# Mutating a nanobody at the surface of a NUDIX hydrolase

The target is a NUDIX hydrolase, or possibly one domain of it: MKYRRKGVSIIDTKKGILVCAIGDTYILPGGGARPWESRKRAAIRELFEETGLNTKKIKYLFKDVGIKWHDYKGRLVRNYSKVFLVDAVGIPRPSHEIRKIGYFNKKSKIKIGEGSKKIIEKYWNEFK

The starting binder is a nanobody (VHH): QVQLVESGGALVQPGGSLRLSCAASGFTVGFFPMRWYRQAPGKEREWVAGMGNRSSETSYEDSVKGRFTISRDDARNTVYLQMNSLKPEDTAVYYCNVYAGVEYWGQGTQVTVSS

Computed backbone of the complex, before any changes:
């Protein structure tokens, strides 16, 4: 079992929680930490890379353990994520290639990845 | 919209060969890790082969090393699994998969190896 350290950002706007998509399924901004990088730094870096947003304030909220999956080398992996509440500045833009920007709220019809949905619901229920 | 459509599954004799294709749309192959999985009757889906994003790095499950080859054709936006020296144990539905923060799956193609 390989543990992937991941940083994840919640940006709570009037329109809903900021989410990104490559295809038809939206997920929270975030990604794996580099070997010497904290998950907080990974969340900040990935947010900028994926959306162009800069981080003004960042607060740790909770940890999340993802489901098991296989990387391309066949290694069994789990994401050990730290979830942060982020106060961001700038206008979010899709990055390179296939990233769309969206906002998820309780009235939204967009498709959310199950992992991201779990994280957002915990935020709504326990921290908002 | 991301779609993956597998094809090329067939009934073949032991020792035979097949090439599976996975036609992708809604994203560019090579920008994301691509994998092949298989599921035999009554068994859990298992990883078979993978190809890393932007590189030609490949990896294989031990039982298929030297027999199976994953490759891609960027012009056709398609990933292949060349399967040689097929054995009855290779009988399964084969699925193509891309990982892009979440997993996207095709519907699968049936491979049957029987004498």
């Amino acid at each position: 079992m390989k543990y992937r350290r991941k940083g994840v950002s919640i940006i709570d706007t009037k329109k809903g929680i900021l989410v990104c998509a490559i295809g038809d399924t939206y997920i929270l901004p975030g990604g794996g930490a580099r070997p010497w990088e904290s998950r907080k730094r990974a969340a900040i870096r990935e947010l900028f890379e994926e959306t162009g947003l800069n981080t003004k304030k960042i607060k740790y909220l909770f940890k999340d353990v993802g489901i098991k999956w296989h990387d391309y080398k066949g290694r069994l992996v789990r994401n050990y994520s730290k979830v942060f509440l982020v106060d961001a500045v700038g206008i979010p833009r899709p990055s390179h290639e296939i990233r769309k920007i969206g906002y998820f709220n309780k009235k939204s019809k967009i498709k959310i990845g199950e992992g991201s949905k779990k994280i957002i619901e915990k935020y709504w229920n326990e921290f908002k | 919209q991301v779609q993956l459509v597998e094809s090329g599954g067939a009934l073949v004799q032991p020792g035979g060969s097949l090439r599976l294709s996975c036609a992708a749309s809604g994203f560019t192959v090579g920008f994301f890790p691509m994998r092949w999985y298989r599921q035999a009757p009554g068994k859990e889906r298992e990883w078979v082969a993978g190809m890393g994003n932007r590189s030609s790095e490949t990896s294989y499950e031990d039982s298929v090393k030297g027999r199976f080859t994953i490759s891609r054709d960027d012009a056709r936006n398609t990933v292949y699994l060349q399967m040689n020296s097929l054995k009855p144990e290779d009988t399964a539905v084969y699925y193509c998969n891309v990982y892009a923060g979440v997993e996207y799956w095709g519907q699968g193609t049936q491979v049957t190896v029987s004498s």

Residues are numbered sequentially along each chain, not by an antibody scheme. At the outset, binder CDR3 meets target Ile22, Thr25 and Trp69, while CDR1 reaches Ile22, Glu97, His70 and Tyr72. CDR2 and framework Trp47 gather around the target loop bearing Tyr72 and Lys73.

All structures and outcomes are computed predictions, and none is confirmed by experiment. Each trial mutates the baseline, meaning the best design so far, and is compared with it.

## 1. G52K and A100L

The pair G52K and A100L is a predicted improvement on the starting design. In CDR2, Lys52 lays its long side chain against target Tyr72, which glycine only grazes. In CDR3, Leu100 keeps alanine's contact with target Ile22 and offers it more nonpolar surface. Binder Val2 and Tyr104 gain hydrogen bonds to target Asp24 and Thr25 respectively, while binder Phe31 leaves target Glu97. Both mutations enter the baseline, their separate contributions unresolved.

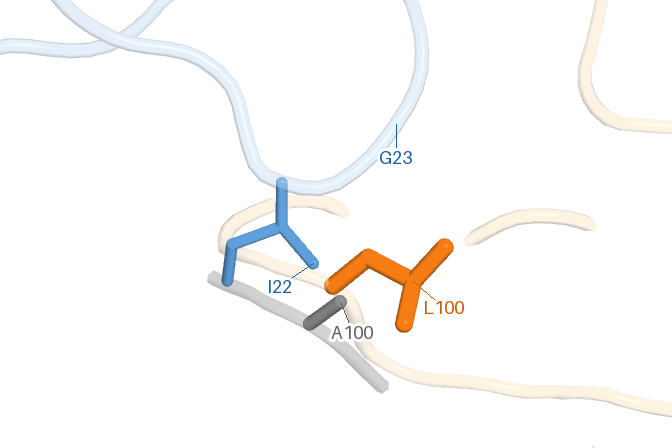
A100L near target Ile22 and Gly23, with the old side chain gray, the new one orange and target residues blue. Here and below, any dashes link polar atoms that lie close in one sampled model; some don't hold up in repeat predictions, and the text doesn't count them.

## 2. E57V and L100V

For this binder, E57V with L100V is predicted to hinder binding severely. Val57 in CDR2 still touches target Tyr72 but cannot form glutamate's hydrogen bond to it. Val100 stays against target Ile22, although binder Tyr104 loses its bond to the target Thr25 backbone. Either mutation could be responsible, and neither is kept.

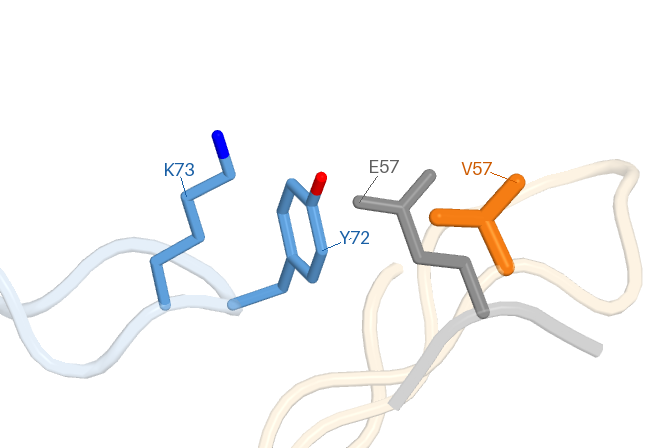
E57V with target Tyr72 and Lys73.

## 3. F32V and Y104F

Against the baseline, the variant with F32V and Y104F loses heavily on predicted affinity. Baseline Phe32 in CDR1 rests on target Ile22 and Glu97, and Tyr104 in CDR3 hydrogen-bonds to the backbones and side chains of target Asp24 and Thr25. The mutations shrink one side chain and strip the other of its hydroxyl, but the variant has no reliable placement from which to read new contacts.

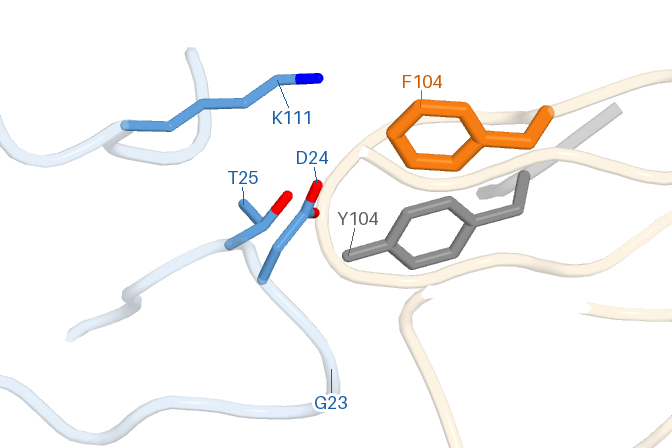
Y104F with target Gly23, Asp24, Thr25 and Lys111.

## 4. E57D

Next to the baseline, the E57D variant is expected to bind about equally well. The shorter acid gives up the hydrogen bond to target Tyr72 and scarcely reaches the ring, and binder Tyr99 leaves target Trp69. That bond therefore seems dispensable, at least while the charge remains. Glu57 stays.

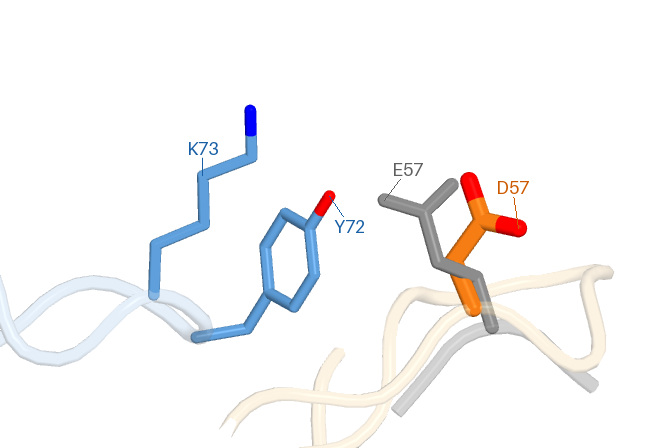
E57D with target Tyr72 and Lys73.

## 5. G26K

The binder bearing G26K performs much like the baseline in the prediction. Gly26 in CDR1 forms a backbone hydrogen bond with target Arg99, whereas Lys26 has no persistent partner. This contact apparently contributes little, and the baseline is unchanged.

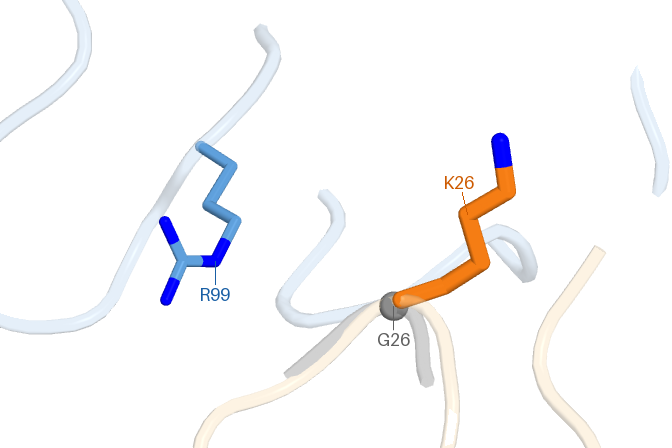
G26K with target Arg99.

## 6. F27E

The prediction places F27E far below the baseline. Phe27 in CDR1 has no lasting contact with the target, and the variant cannot be positioned with confidence, so contacts do not explain the loss. This phenylalanine commonly tucks into the nanobody's own fold, where a charge might unsettle the loop.

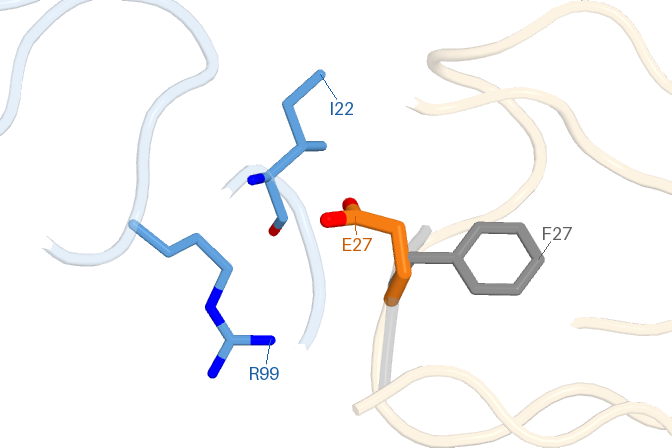
F27E laid onto the earlier design's pose, with target Ile22 and Arg99.

## 7. Y104W

Y104W is a large predicted regression from the baseline. The hydrogen bonds from Tyr104 to target Asp24 and Thr25 vanish, and tryptophan merely brushes target Thr25 and Lys111. Binder Val102 also leaves Thr25, though binder Phe31 regains target Glu97. This single mutation suggests that an aromatic ring is insufficient, and that the loop suits tyrosine's shape and hydroxyl.

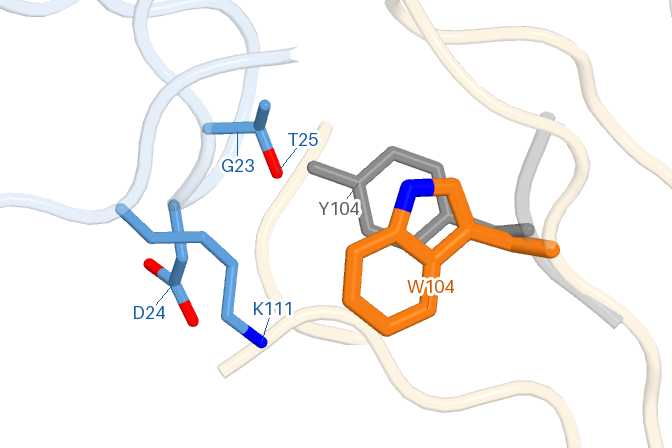
Y104W with target Gly23, Asp24, Thr25 and Lys111.

## 8. G50K and E103V

Together, G50K and E103V are predicted to hinder binding greatly. In the baseline, Gly50 of CDR2 lies at the edge of target Tyr72, and Glu103 of CDR3 skims target Trp69 and His70. No dependable pose emerges for the variant. Lysine may crowd a space that glycine leaves open, but its effect cannot be separated from that of valine.

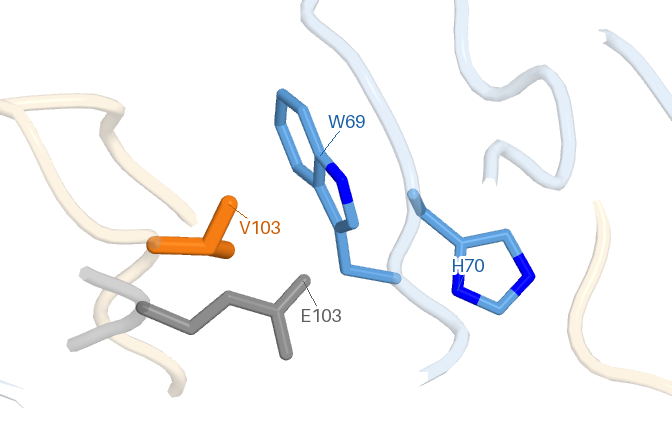
E103V with target Trp69 and His70.

## 9. K52G and R54G

The variant with K52G and R54G roughly ties with the baseline on predicted affinity. Gly52 retains only a glancing contact with target Tyr72, which also loses its contact with binder Trp47 and its hydrogen bond to binder Glu57. Position 54, also in CDR2, has no regular partner either way. The tie hints that Leu100 matters more than Lys52 in trial 1, although R54G could mask a loss. Neither mutation is adopted.

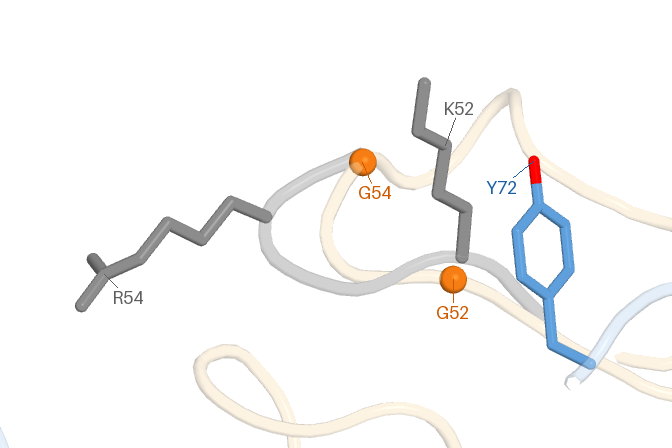
K52G and R54G with target Tyr72.

## 10. S59H

Compared with the baseline, the S59H variant is expected to bind better. Ser59 in CDR2 touches only target Lys73, while histidine spans both Lys73 and Tyr72. Binder Trp47 and Glu57 cease to pack against Tyr72, but Glu57 keeps its hydrogen bond. The flat imidazole plausibly covers this loop better than a small serine can, and His59 joins the baseline.

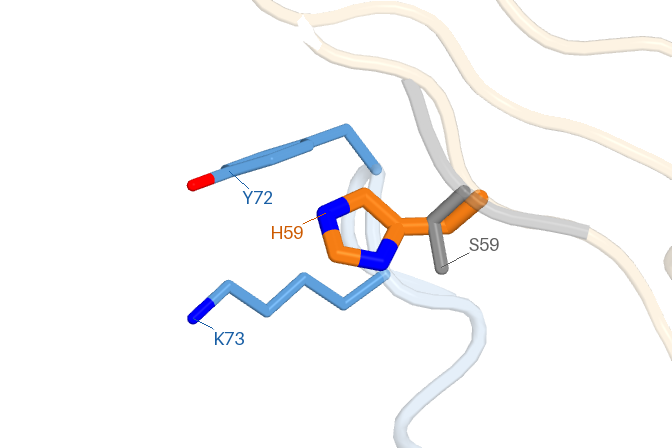
S59H with target Tyr72 and Lys73.

## 11. E57G

The binder bearing E57G underperforms the baseline in the prediction. Glycine forfeits the hydrogen bond to target Tyr72 and makes no sustained contact, while binder Phe32 picks up target Glu97. Since aspartate is tolerated without that bond in trial 4, the cost may instead reflect the loss of negative charge near target Lys73, or a more flexible CDR2.

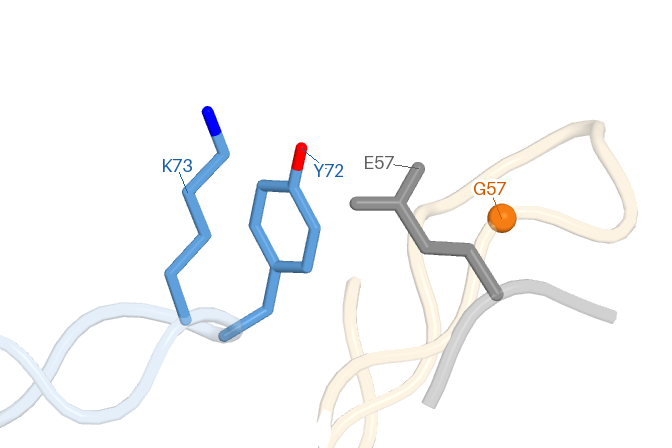
E57G with target Tyr72 and Lys73.

## 12. T28P and Y104L

T28P with Y104L is computed to fall below the baseline. Pro28 in CDR1 loses threonine's faint contact with target Arg99. Leu104, which has no polar side-chain group, gives up tyrosine's hydrogen bonds to target Asp24 and Thr25 and its packing against Asp24. The result agrees with trial 7, although proline may share the cost.

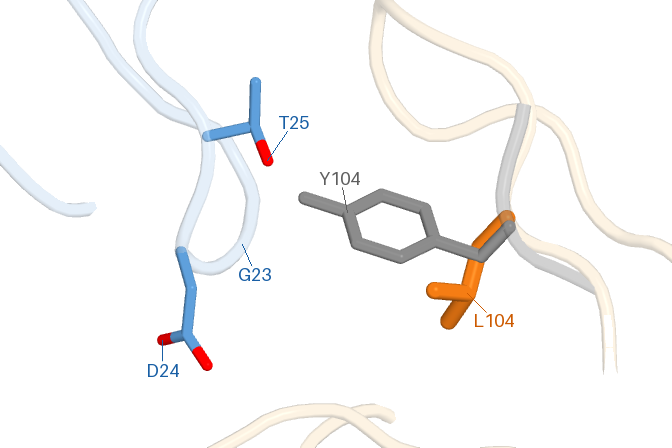
Y104L with target Gly23, Asp24 and Thr25.

## 13. F32R and E103I

The combination of F32R and E103I is a predicted improvement on the baseline. Arg32 exchanges phenylalanine's contact with target Ile22 for a salt bridge to target Glu97. Ile103 settles against target Trp69, which glutamate hardly reaches. Framework Tyr37 gains a hydrogen bond to the target His70 backbone, and binder Arg35 leaves target Tyr72. Charge now meets opposite charge and a nonpolar side chain meets a ring, so either mutation could help. Both are carried forward.

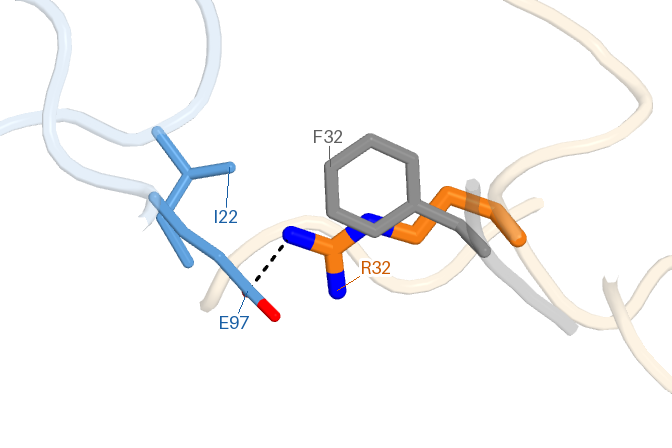
F32R with target Ile22 and Glu97.

## 14. L100S and I103D

For this binder, L100S with I103D is expected to weaken binding sharply. Ser100 still touches target Ile22, but Asp103 abandons target Trp69. Binder Tyr37 loses its hydrogen bonds to target His70, and binder Tyr104 loses a bond to target Asp24. New contacts from binder Val2, Phe31 and Arg35 do not compensate. Small polar residues probably suit these hydrophobic partners poorly, though neither mutation is tested alone.

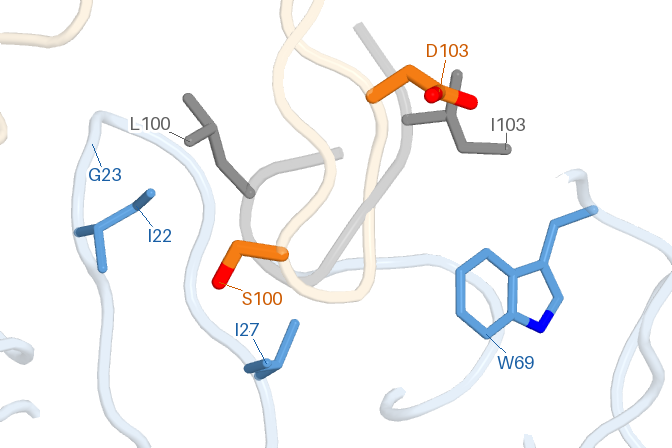
L100S and I103D with target Ile22, Gly23, Ile27 and Trp69.

## 15. K52Y and G101F

Against the baseline, the variant with K52Y and G101F loses by a wide margin on predicted affinity. Tyr52 preserves the contact with target Tyr72. In CDR3, Phe101 presses against target Ile22, Ile27 and Ile98, where glycine only skirts the first two. Binder Gln1 gains target Asp24, but binder Leu100 loses Ile22. The added contacts do not account for the decline; the ring may displace Leu100 or strain a turn that favors glycine.

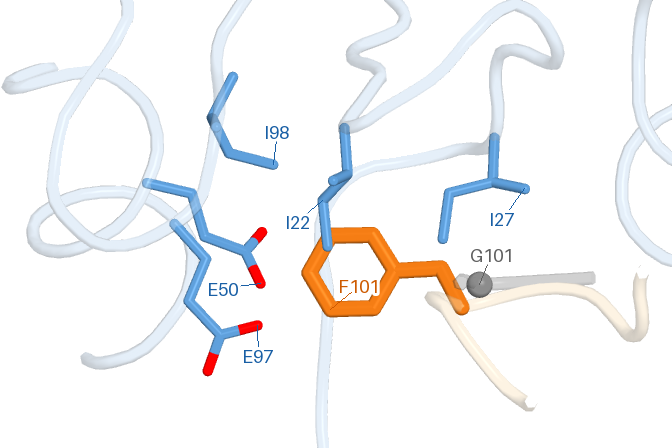
G101F with target Ile22, Ile27, Glu50, Glu97 and Ile98.

## 16. R32S and G50N

The variant combining R32S and G50N is predicted to bind far worse than the baseline. Ser32 loses the salt bridge to target Glu97. Asn50 goes beyond glycine's slight contact, lying against target Tyr72 and hydrogen-bonding to the backbones of Asp71 and Tyr72. Binder Tyr104 gains packing against target Asp24, but binder Tyr37 loses its bond to the target His70 backbone, and binder Trp47 leaves target Lys73. The missing charge, crowding at position 50, or both may outweigh the new bonds.

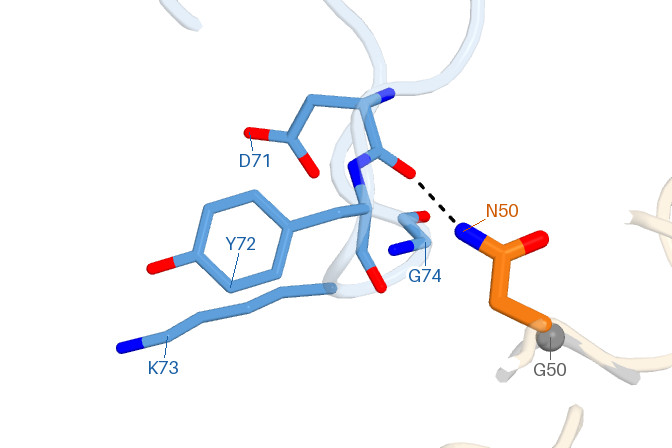
G50N with target Asp71, Tyr72, Lys73 and Gly74.

## 17. L100H and G101I

The binder bearing L100H and G101I falls far short of the baseline in the prediction. Baseline Leu100 rests against target Ile22, with Gly101 lightly touching Ile22 and Ile27, but the variant's placement is too uncertain to assign contacts. A polar ring followed by a branched side chain may distort this part of CDR3.

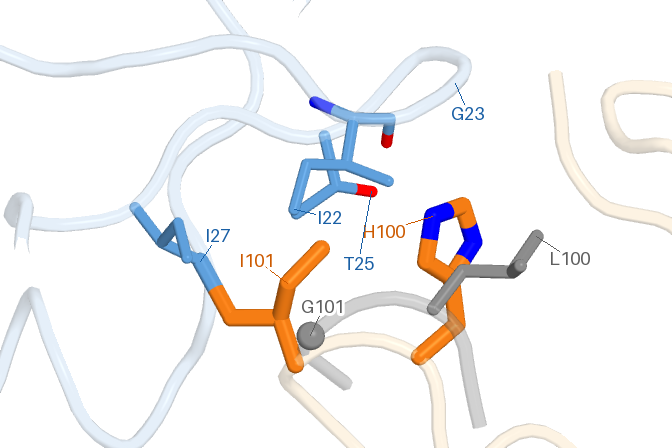
L100H and G101I with target Ile22, Gly23, Thr25 and Ile27.

## What the target favors

The best design is the one from trial 13, carrying F32R, G52K, S59H, A100L and E103I. It is predicted to bind far better than the starting nanobody, with moderate confidence in the modelled interface.

Its sequence is: QVQLVESGGALVQPGGSLRLSCAASGFTVGFRPMRWYRQAPGKEREWVAGMKNRSSETHYEDSVKGRFTISRDDARNTVYLQMNSLKPEDTAVYYCNVYLGVIYWGQGTQVTVSS

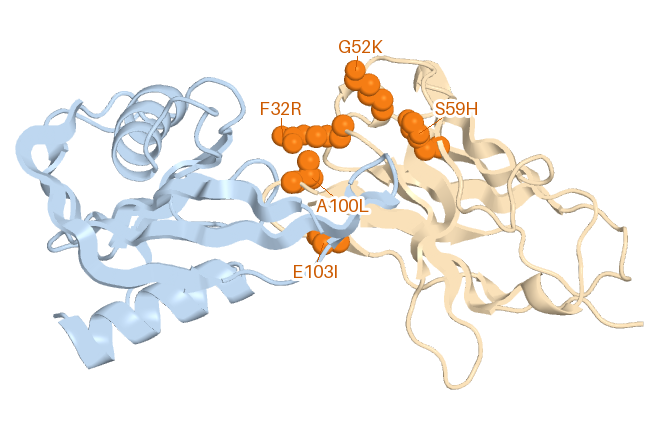
The final complex, with the target pale blue, the binder pale orange and side chains that differ from the start as orange spheres.

The predictions favor tyrosine at binder position 104, hydrogen-bonding to target Asp24 and Thr25, and histidine at 59, covering target Tyr72 and Lys73. An acidic residue seems preferable at 57, while lysine at 52 may be optional. Single mutations support the choices at 104, 59 and 57. Paired mutations point to nonpolar side chains at 100 and 103, facing target Ile22 and Trp69, and to arginine at 32, opposite target Glu97. Binder Arg35, Tyr37 and Trp47 hold target His70 in the final model, but their importance is untested.

The predictions argue against replacing binder Tyr104, putting an acid in place of Phe27, or making positions 100 and 103 polar. They also favor keeping glycine at 50 and 101, since every variant with a larger residue there fares far worse, although each carries a second mutation.